# Side-chain replacements in a minibinder against an L,D-transpeptidase domain

An exposed β-strand poses a double chemical problem: a partner must replace the water on its polar backbone while also accommodating the aromatic, aliphatic and charged side chains around it. Such a site was examined on an L,D-TPase catalytic domain-containing protein from Bifidobacteriaceae, using mutants of a 78-residue minibinder. All structures and binding outcomes were computed, and none came from measurement.

Target sequence: MKKELSNSKNKRSKEEYSKKRTASNRLWKNPTGGAYPNISGIKAENIKVNVNLKKQRVYIIAEGKTVYSMIMSSGVNDSTPHGDYHINMRGKHFFNTNEGVGADYWVGFIGAQYLFHSVPTNYNFGDYIPSEGRKLGSPASHGCVRLSVPDAKWFYDHIPDGAKVHIG

Starting binder sequence: MDRREVEEALRRIEEVLEEHEDDPDDSIIDLPPGMSLIYVDGEGRLNLARLDEDGRIPRRYLKRMREAAREWLEAEER

This is the structural model for those sequences.
């Protein structure tokens, strides 16, 4: 009797867990703010990135208006540095040999230490780690700002060098 | 941290800096494939981030990476 009740609860919990994992996987694999805005032709000085640590959101501001909102993960233990910065470097993929993880579409705002980037990867570009992707929306990094894969690509492709970044 | 990996990363950075020695420090350099980025984390440890393909880095940050690698190597010799 208890074994069968435990099996029934276990089956129900497994189904709920599977649905939660599917929804969590959809989050990091997709745009998190709907259709992407067209910001071509807007000068870098009129594009601002606002990282809201409490809400775990990145807001893209063009000509004073929020044009896209991204779900993100900042660093655990408030390790993402508060302040005002500028986009200063970028690349398609890195692998950190000390931590044994990589990321795609990285865009730096404090040297190579603090970046916007995709959900983490293994060694190769595009080899995303699903368990890390499912953490998206809550603090999860050592200070970098994690984005869904398409959001990271869009950010990499469209947020210009020199764009202002506010984190707070 | 493998000393040989840091020495190789430093050598590659020095080659790129020499190729751009006349460029302003705020100029953006398109890195050749196979470079590593170098940074010091919040715990003071040197990290290498290997790039498979591209990287666009201001010259001044390559200079900072060079200095971080040099300082680490000097400390390891003591």
């Amino acid at each position: 009797m208890k074994k069968e009740l435990s099996n029934s609860k276990n089956k129900r919990s497994k189904e709920e867990y599977s649905k939660k994992r599917t929804a969590s996987n959809r989050l990091w694999k997709n745009p998190t703010g709907g259709a992407y805005p067209n910001i071509s032709g807007i000068k870098a000085e009129n594009i601002k990135v606002n990282v809201n640590l409490k809400k775990q959101r990145v807001y893209i501001i063009a000509e004073g208006k929020t044009v896209y909102s991204m779900i993100m993960s900042s660093g655990v233990n408030d390790s993402t540095p508060h302040g005002d910065y500028h986009i200063n470097m970028r690349g398609k993929h890195f692998f950190n040999t000390n931590e044994g993880v990589g990321a795609d579409y990285w865009v730096g705002f404090i040297g190579a230490q603090y970046l916007f980037h995709s959900v983490p990867t293994n060694y190769n570009f595009g080899d995303y780690i699903p368990s890390e992707g499912r953490k998206l929306g809550s603090p999860a990094s050592h200070g970098c700002v994690r984005l869904s894969v398409p959001d990271a690509k869009w950010f990499y492709d469209h947020i210009p060098d020199g764009a202002k970044v506010h984190i707070g | 941290m493998d000393r040989r990996e840091v020495e190789e990363a430093l050598r590659r950075i020095e080659e790129v800096l020499e190729e751009h020695e006349d460029d302003p420090d705020d100029s953006i350099i398109d890195l050749p494939p196979g470079m590593s980025l170098i940074y010091v984390d919040g715990e003071g440890r040197l990290n290498l981030a290997r790039l498979d393909e591209d990287g666009r880095i201001p010259r001044r940050y390559l200079k900072r990476m060079r200095e971080a690698a040099r300082e680490w190597l000097e400390a390891e010799e003591r």

In the starting model, the binder's third strand paired with the backbone of target F95 and T97, and its fourth strand with that of target R90. Each mutant was made from, and compared with, the best design up to that point, termed the baseline. Residues below belong to the binder unless marked as the target's.

## I57→D

I57, in the fourth strand, rested against target M89 and W106. Its replacement with aspartate was predicted to be severely damaging, and the mutant could not be placed reliably on the target. A carboxylate beside methionine and tryptophan would probably lose hydration without finding a compensating charge.

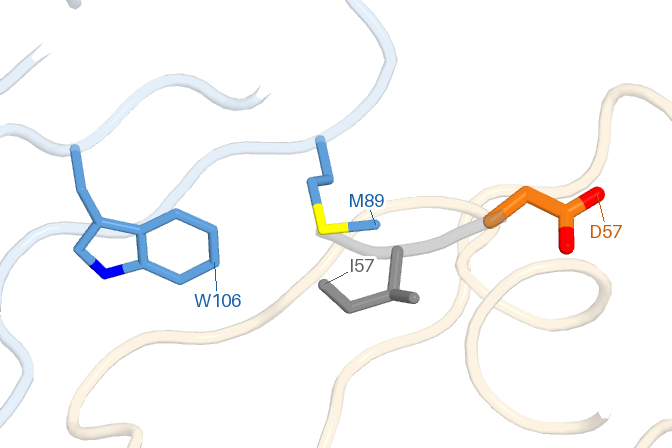
I57→D overlaid on the baseline pose near target M89 and W106, with the old side chain in gray, the new one in orange and target residues in blue. Only one of the repeated predictions is pictured each time, with dashes for its possible hydrogen bonds; a bond that most other predictions lack is treated as absent in the text.

## G42→R

G42 lay in a loop and only grazed target Q113. Arginine here produced a predicted gain and was carried into the baseline. The new side chain lay against target S79, suggesting that its length brought additional target surface within reach.

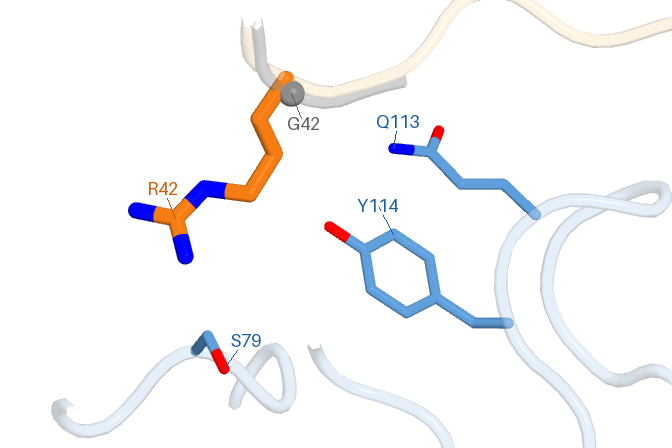
G42→R with target S79, Q113 and Y114.

## D41→F/R42→H

This mutant combined phenylalanine in place of D41, a second-strand residue in marginal contact with target Q113, with histidine in place of R42, which touched target S79. The pair brought a large predicted loss, and no dependable binding mode emerged. Either the added aromatic bulk or the removal of arginine's reach could have been responsible, as neither replacement was tested alone.

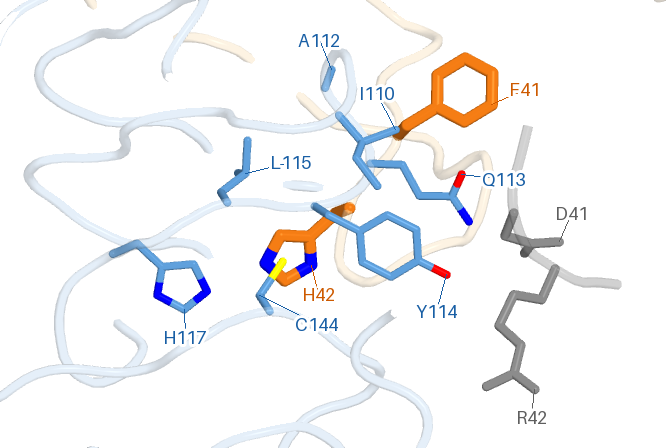
D41→F/R42→H overlaid on the baseline pose, with target residues including A112, Q113 and Y114.

## D54→T

The loop residue D54 made only glancing contact with target G91 and K92. Threonine was predicted to be damaging. It touched the same residues just as lightly, so the contacts did not explain the loss.

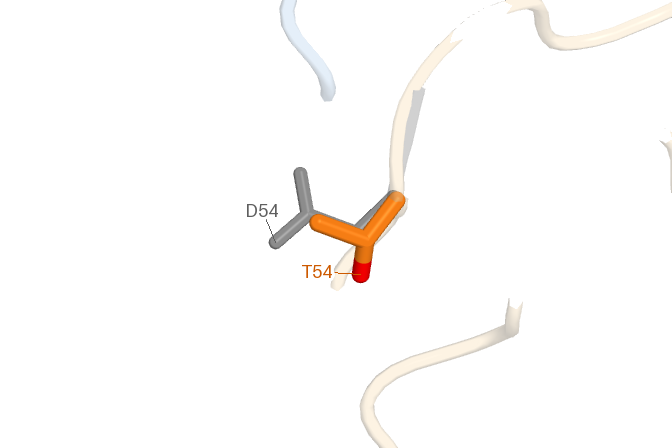
D54→T, with no target residue near enough to be drawn.

## L37→W

From the second strand, L37 made nonpolar contact with target W106 and A112. Exchanging it for tryptophan caused a large predicted loss. The complex was no longer modelled with confidence, perhaps because a rigid indole, although also hydrophobic, could not fit the space that leucine had occupied.

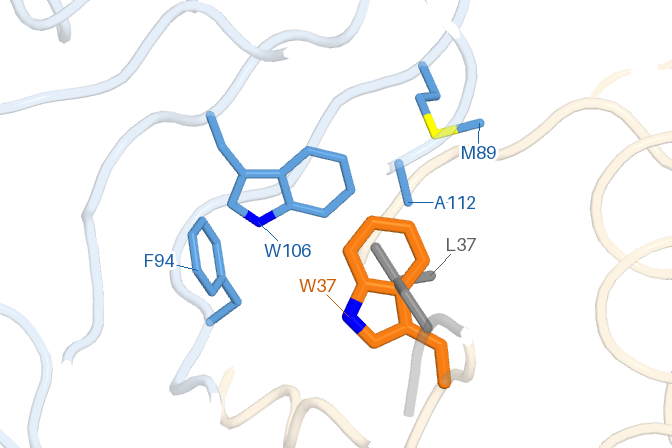
L37→W among target M89, F94, W106 and A112.

## A49→F

A49, in the third strand, presented its methyl group to target F94. Phenylalanine at this position was predicted to be damaging. The ring kept that contact and reached target N96, A112 and L115, and R50 gained a hydrogen bond to target Y123, but L37 lost contact with target A112. The ring may have crowded the neighboring packing at a cost greater than its own contacts repaid.

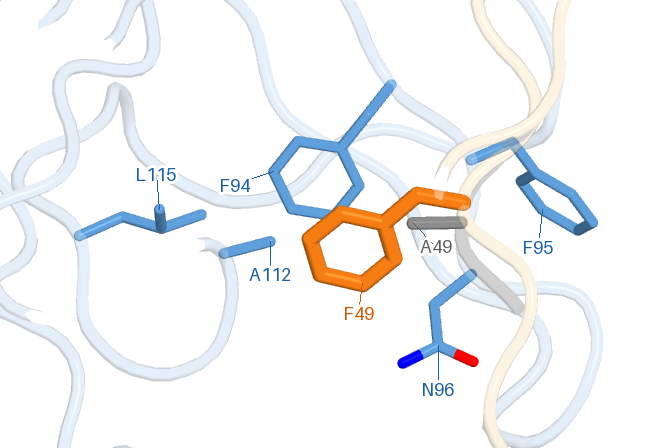
A49→F with target F94, F95, N96, A112 and L115.

## Y39→N

The second-strand residue Y39 hydrogen-bonded to target N96 and lay against target A112 and Q113. A large predicted loss followed its replacement with asparagine, and the binder's placement became uncertain. Asparagine can form hydrogen bonds, but it was probably too short to reach the same partner and lacked the ring's packing surface.

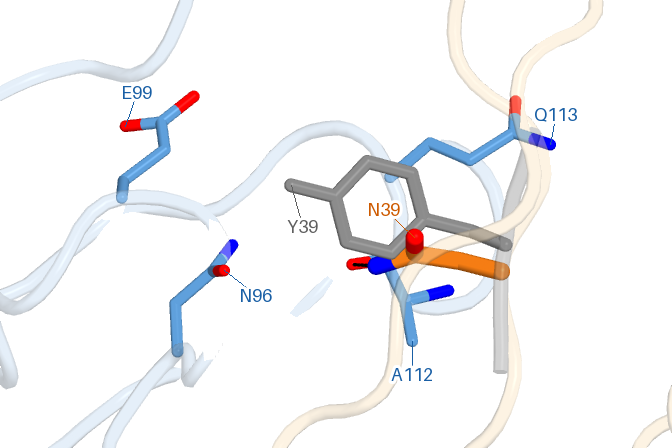
Y39→N with target N96, E99, A112 and Q113.

## G55→A

G55, in the fourth strand, brushed target R90, G91 and W106. Alanine was predicted to be tolerated, with no clear change, and the baseline kept glycine. The methyl group met target W106, R42 contacted target Y114, and D54 formed a main-chain hydrogen bond with target K92. L51, however, parted from target F94, which may have offset these additions.

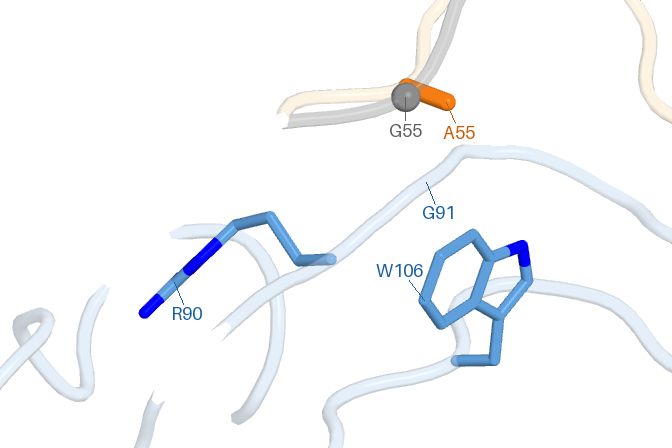
G55→A beside target R90, G91 and W106.

## A49→L

A49, still resting on target F94, was next replaced with leucine. This was predicted to be advantageous, and L49 joined R42 in the baseline. Leucine contacted target F94, N96 and A112, although N47 lost its hydrogen bond to target N96. Unlike phenylalanine, it stopped short of target L115 and left L37 in contact with target A112. A medium-sized aliphatic group thus appeared to fill the space without crowding it.

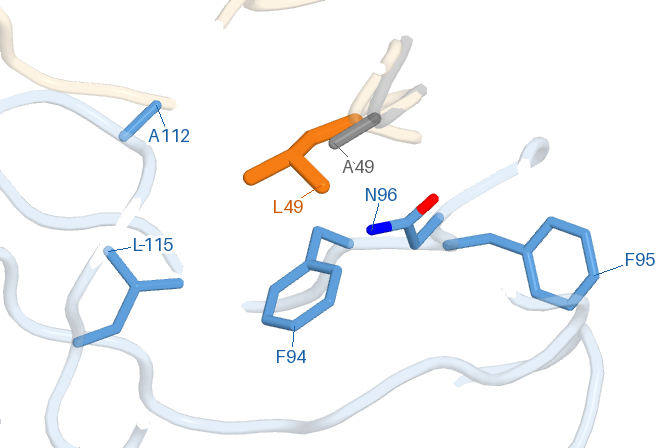
A49→L with target F94, F95, N96, A112 and L115.

## G55→A in the L49 background

In the new baseline, G55 remained at the fringe of target R90, G91 and W106. Alanine gave neither a predicted gain nor a loss and was not retained. It again met target W106, while E53 reached target H93 and D54 paired with the backbone of target K92. These added contacts apparently brought little net benefit.

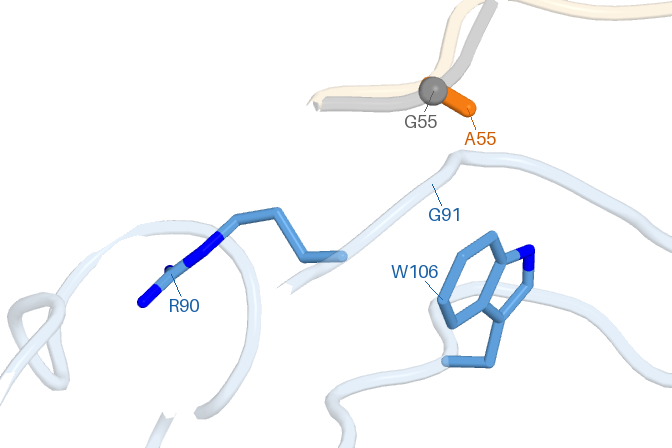
G55→A in the L49 background, beside target R90, G91 and W106.

## Y61→H

Y61, in the second helix, hydrogen-bonded to target N88 and lay across target N88, M89 and G111. Histidine was predicted to be tolerated, leaving the baseline unchanged. The smaller ring stayed against target N88 and M89 but gave up the hydrogen bond and the contact with target G111, suggesting that those interactions contributed little.

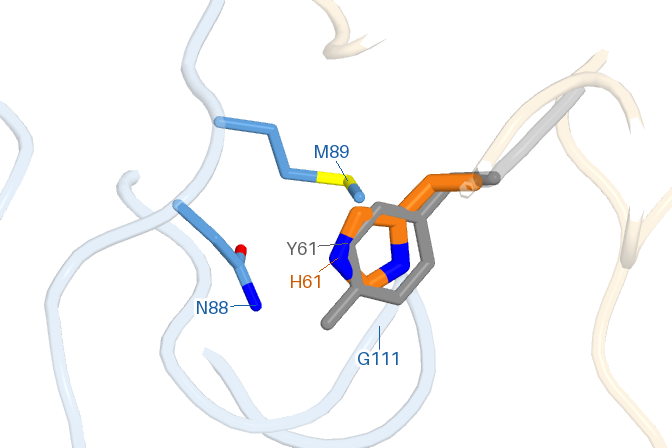
Y61→H with target N88, M89 and G111.

## G55→F

Phenylalanine was then substituted for G55, which scarcely reached target R90, G91 and W106. The result was a predicted loss. The ring engaged all of these and target M89, but neighboring R56 lost its main-chain hydrogen bond to target R90 and its salt bridge to target D161. Although R56 also escaped the nearby positive charge of target R90, the ring seemed to disrupt valuable polar interactions that alanine had left intact.

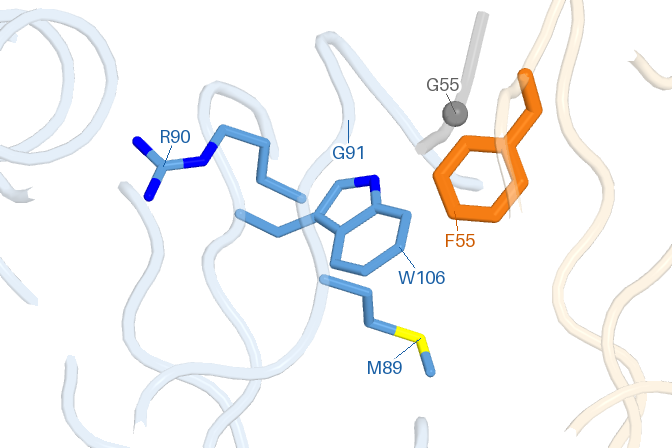
G55→F among target M89, R90, G91 and W106.

## D54→L

In this baseline, the D54 side chain hydrogen-bonded to the backbone of target K92. Leucine was predicted to be damaging. It could not form that bond and only skimmed target G91 and K92. Since threonine had also been unfavorable when no such bond was evident, aspartate may additionally have supported the loop's conformation, as it often does in turns.

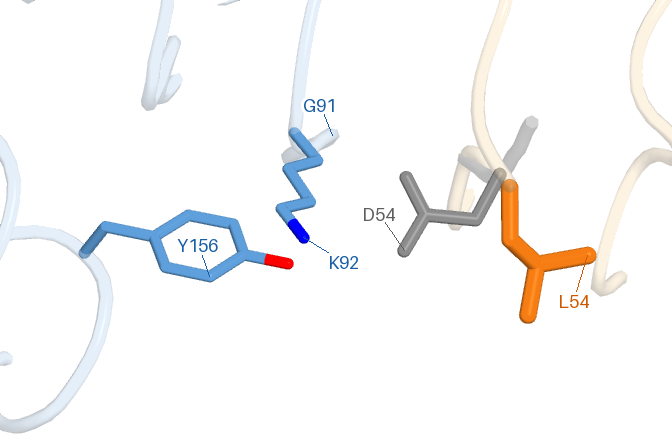
D54→L with target G91, K92 and Y156.

## R42→S/I57→Y

Serine replaced R42, by now hydrogen-bonded to target Y114, and tyrosine replaced I57, which rested on target M89. Together they were predicted to be severely damaging. S42 made only faint contact with target Q113, Y57 lay against target M89 and W106, and L51 separated from target F94. The lost arginine contact and the extra bulk in the fourth strand were both plausible causes, but their effects could not be separated.

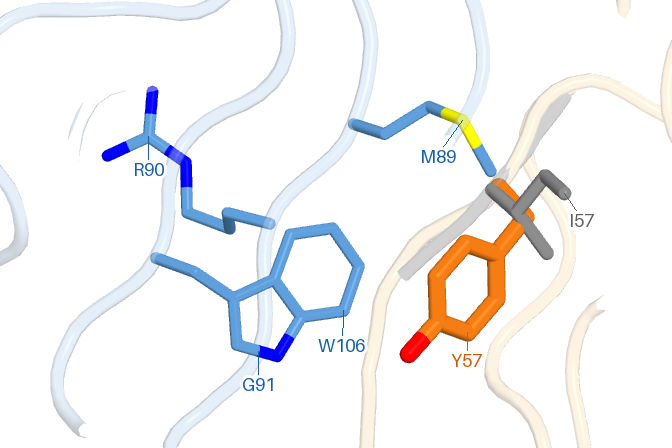
The I57→Y replacement of the double mutant, with target M89, R90, G91 and W106.

## E5→T/R50→I

E5, in the first helix and just within reach of target T97, became threonine, while R50, whose main chain paired with target F95, became isoleucine. The combination was predicted to be tolerated and was not carried forward. T5 had no persistent target contact, whereas I50 kept the strand pairing and touched target T97. That pairing probably survived because it used backbone atoms, and isoleucine is well suited to strands.

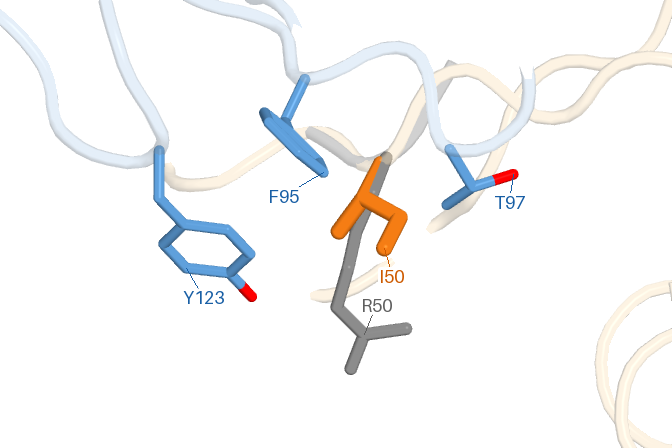
The R50→I replacement of the double mutant, with target F95, T97 and Y123.

## G55→A/I57→A

Alanine was placed at both G55, which lightly touched target R90, G91 and W106, and I57, which contacted target M89. This mutant showed a predicted gain and became the baseline. Both alanines kept much the same contacts as their predecessors. Around them, E53 met target H93, D54 formed a main-chain hydrogen bond with target K92, and R56 settled against target R90, while L51 lost contact with target F94.

Because G55→A alone had been neutral in this background, the gain seemed to require I57→A, either by itself or in combination. A smaller side chain may have let the strand and adjoining loop sit more comfortably on the target.

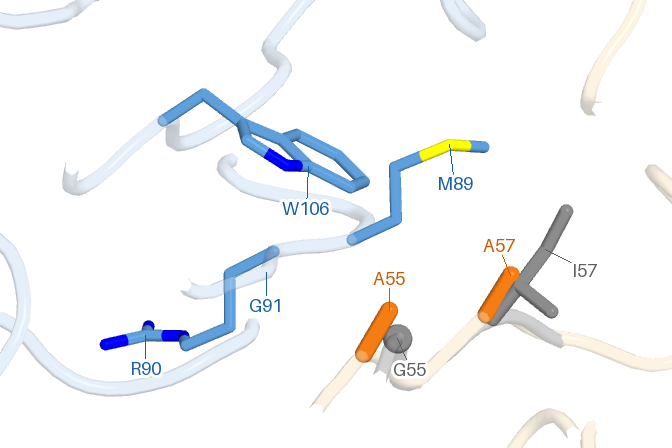
G55→A/I57→A with target M89, R90, G91 and W106.

## G42→R/A49→L/G55→A/I57→A

The best design overall carried these four replacements. It showed a large predicted gain over the starting binder, and its interface was modelled with confidence.

Final binder sequence: MDRREVEEALRRIEEVLEEHEDDPDDSIIDLPPGMSLIYVDREGRLNLLRLDEDARAPRRYLKRMREAAREWLEAEER

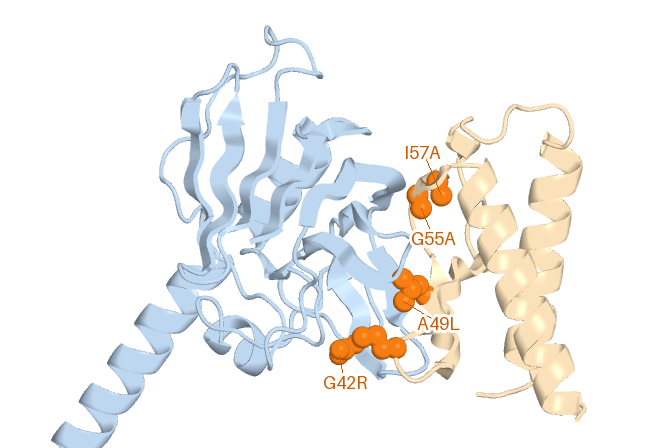
The final complex, with the target in pale blue, the binder in pale orange and the side chains that differ from the start as orange spheres.

Taken together, the predictions favored a binder that kept its backbone pairing with target R90, F95 and T97 and surrounded it with side chains of suitable size. They favored leucine at position 37 against target W106 and A112, tyrosine at 39 reaching target N96, and leucine at 49 over target F94. In the loops, arginine was preferred to glycine at 42, and aspartate to threonine or leucine at 54. The fourth strand fared best with alanine at both 55 and 57, flanking an R56 that retained its salt bridge to target D161. Positions 5, 50 and 61 accepted the alternatives tried.

The predictions disfavored a negative charge at position 57 beside target M89, a short polar residue at 39, and large aromatic rings at 37, 49 and 55. Aromatic residues at 41 and 57 were also suspect, though tested only in double mutants. At this site, added contact tended to improve predicted binding only when the neighboring packing and backbone hydrogen bonds were largely preserved.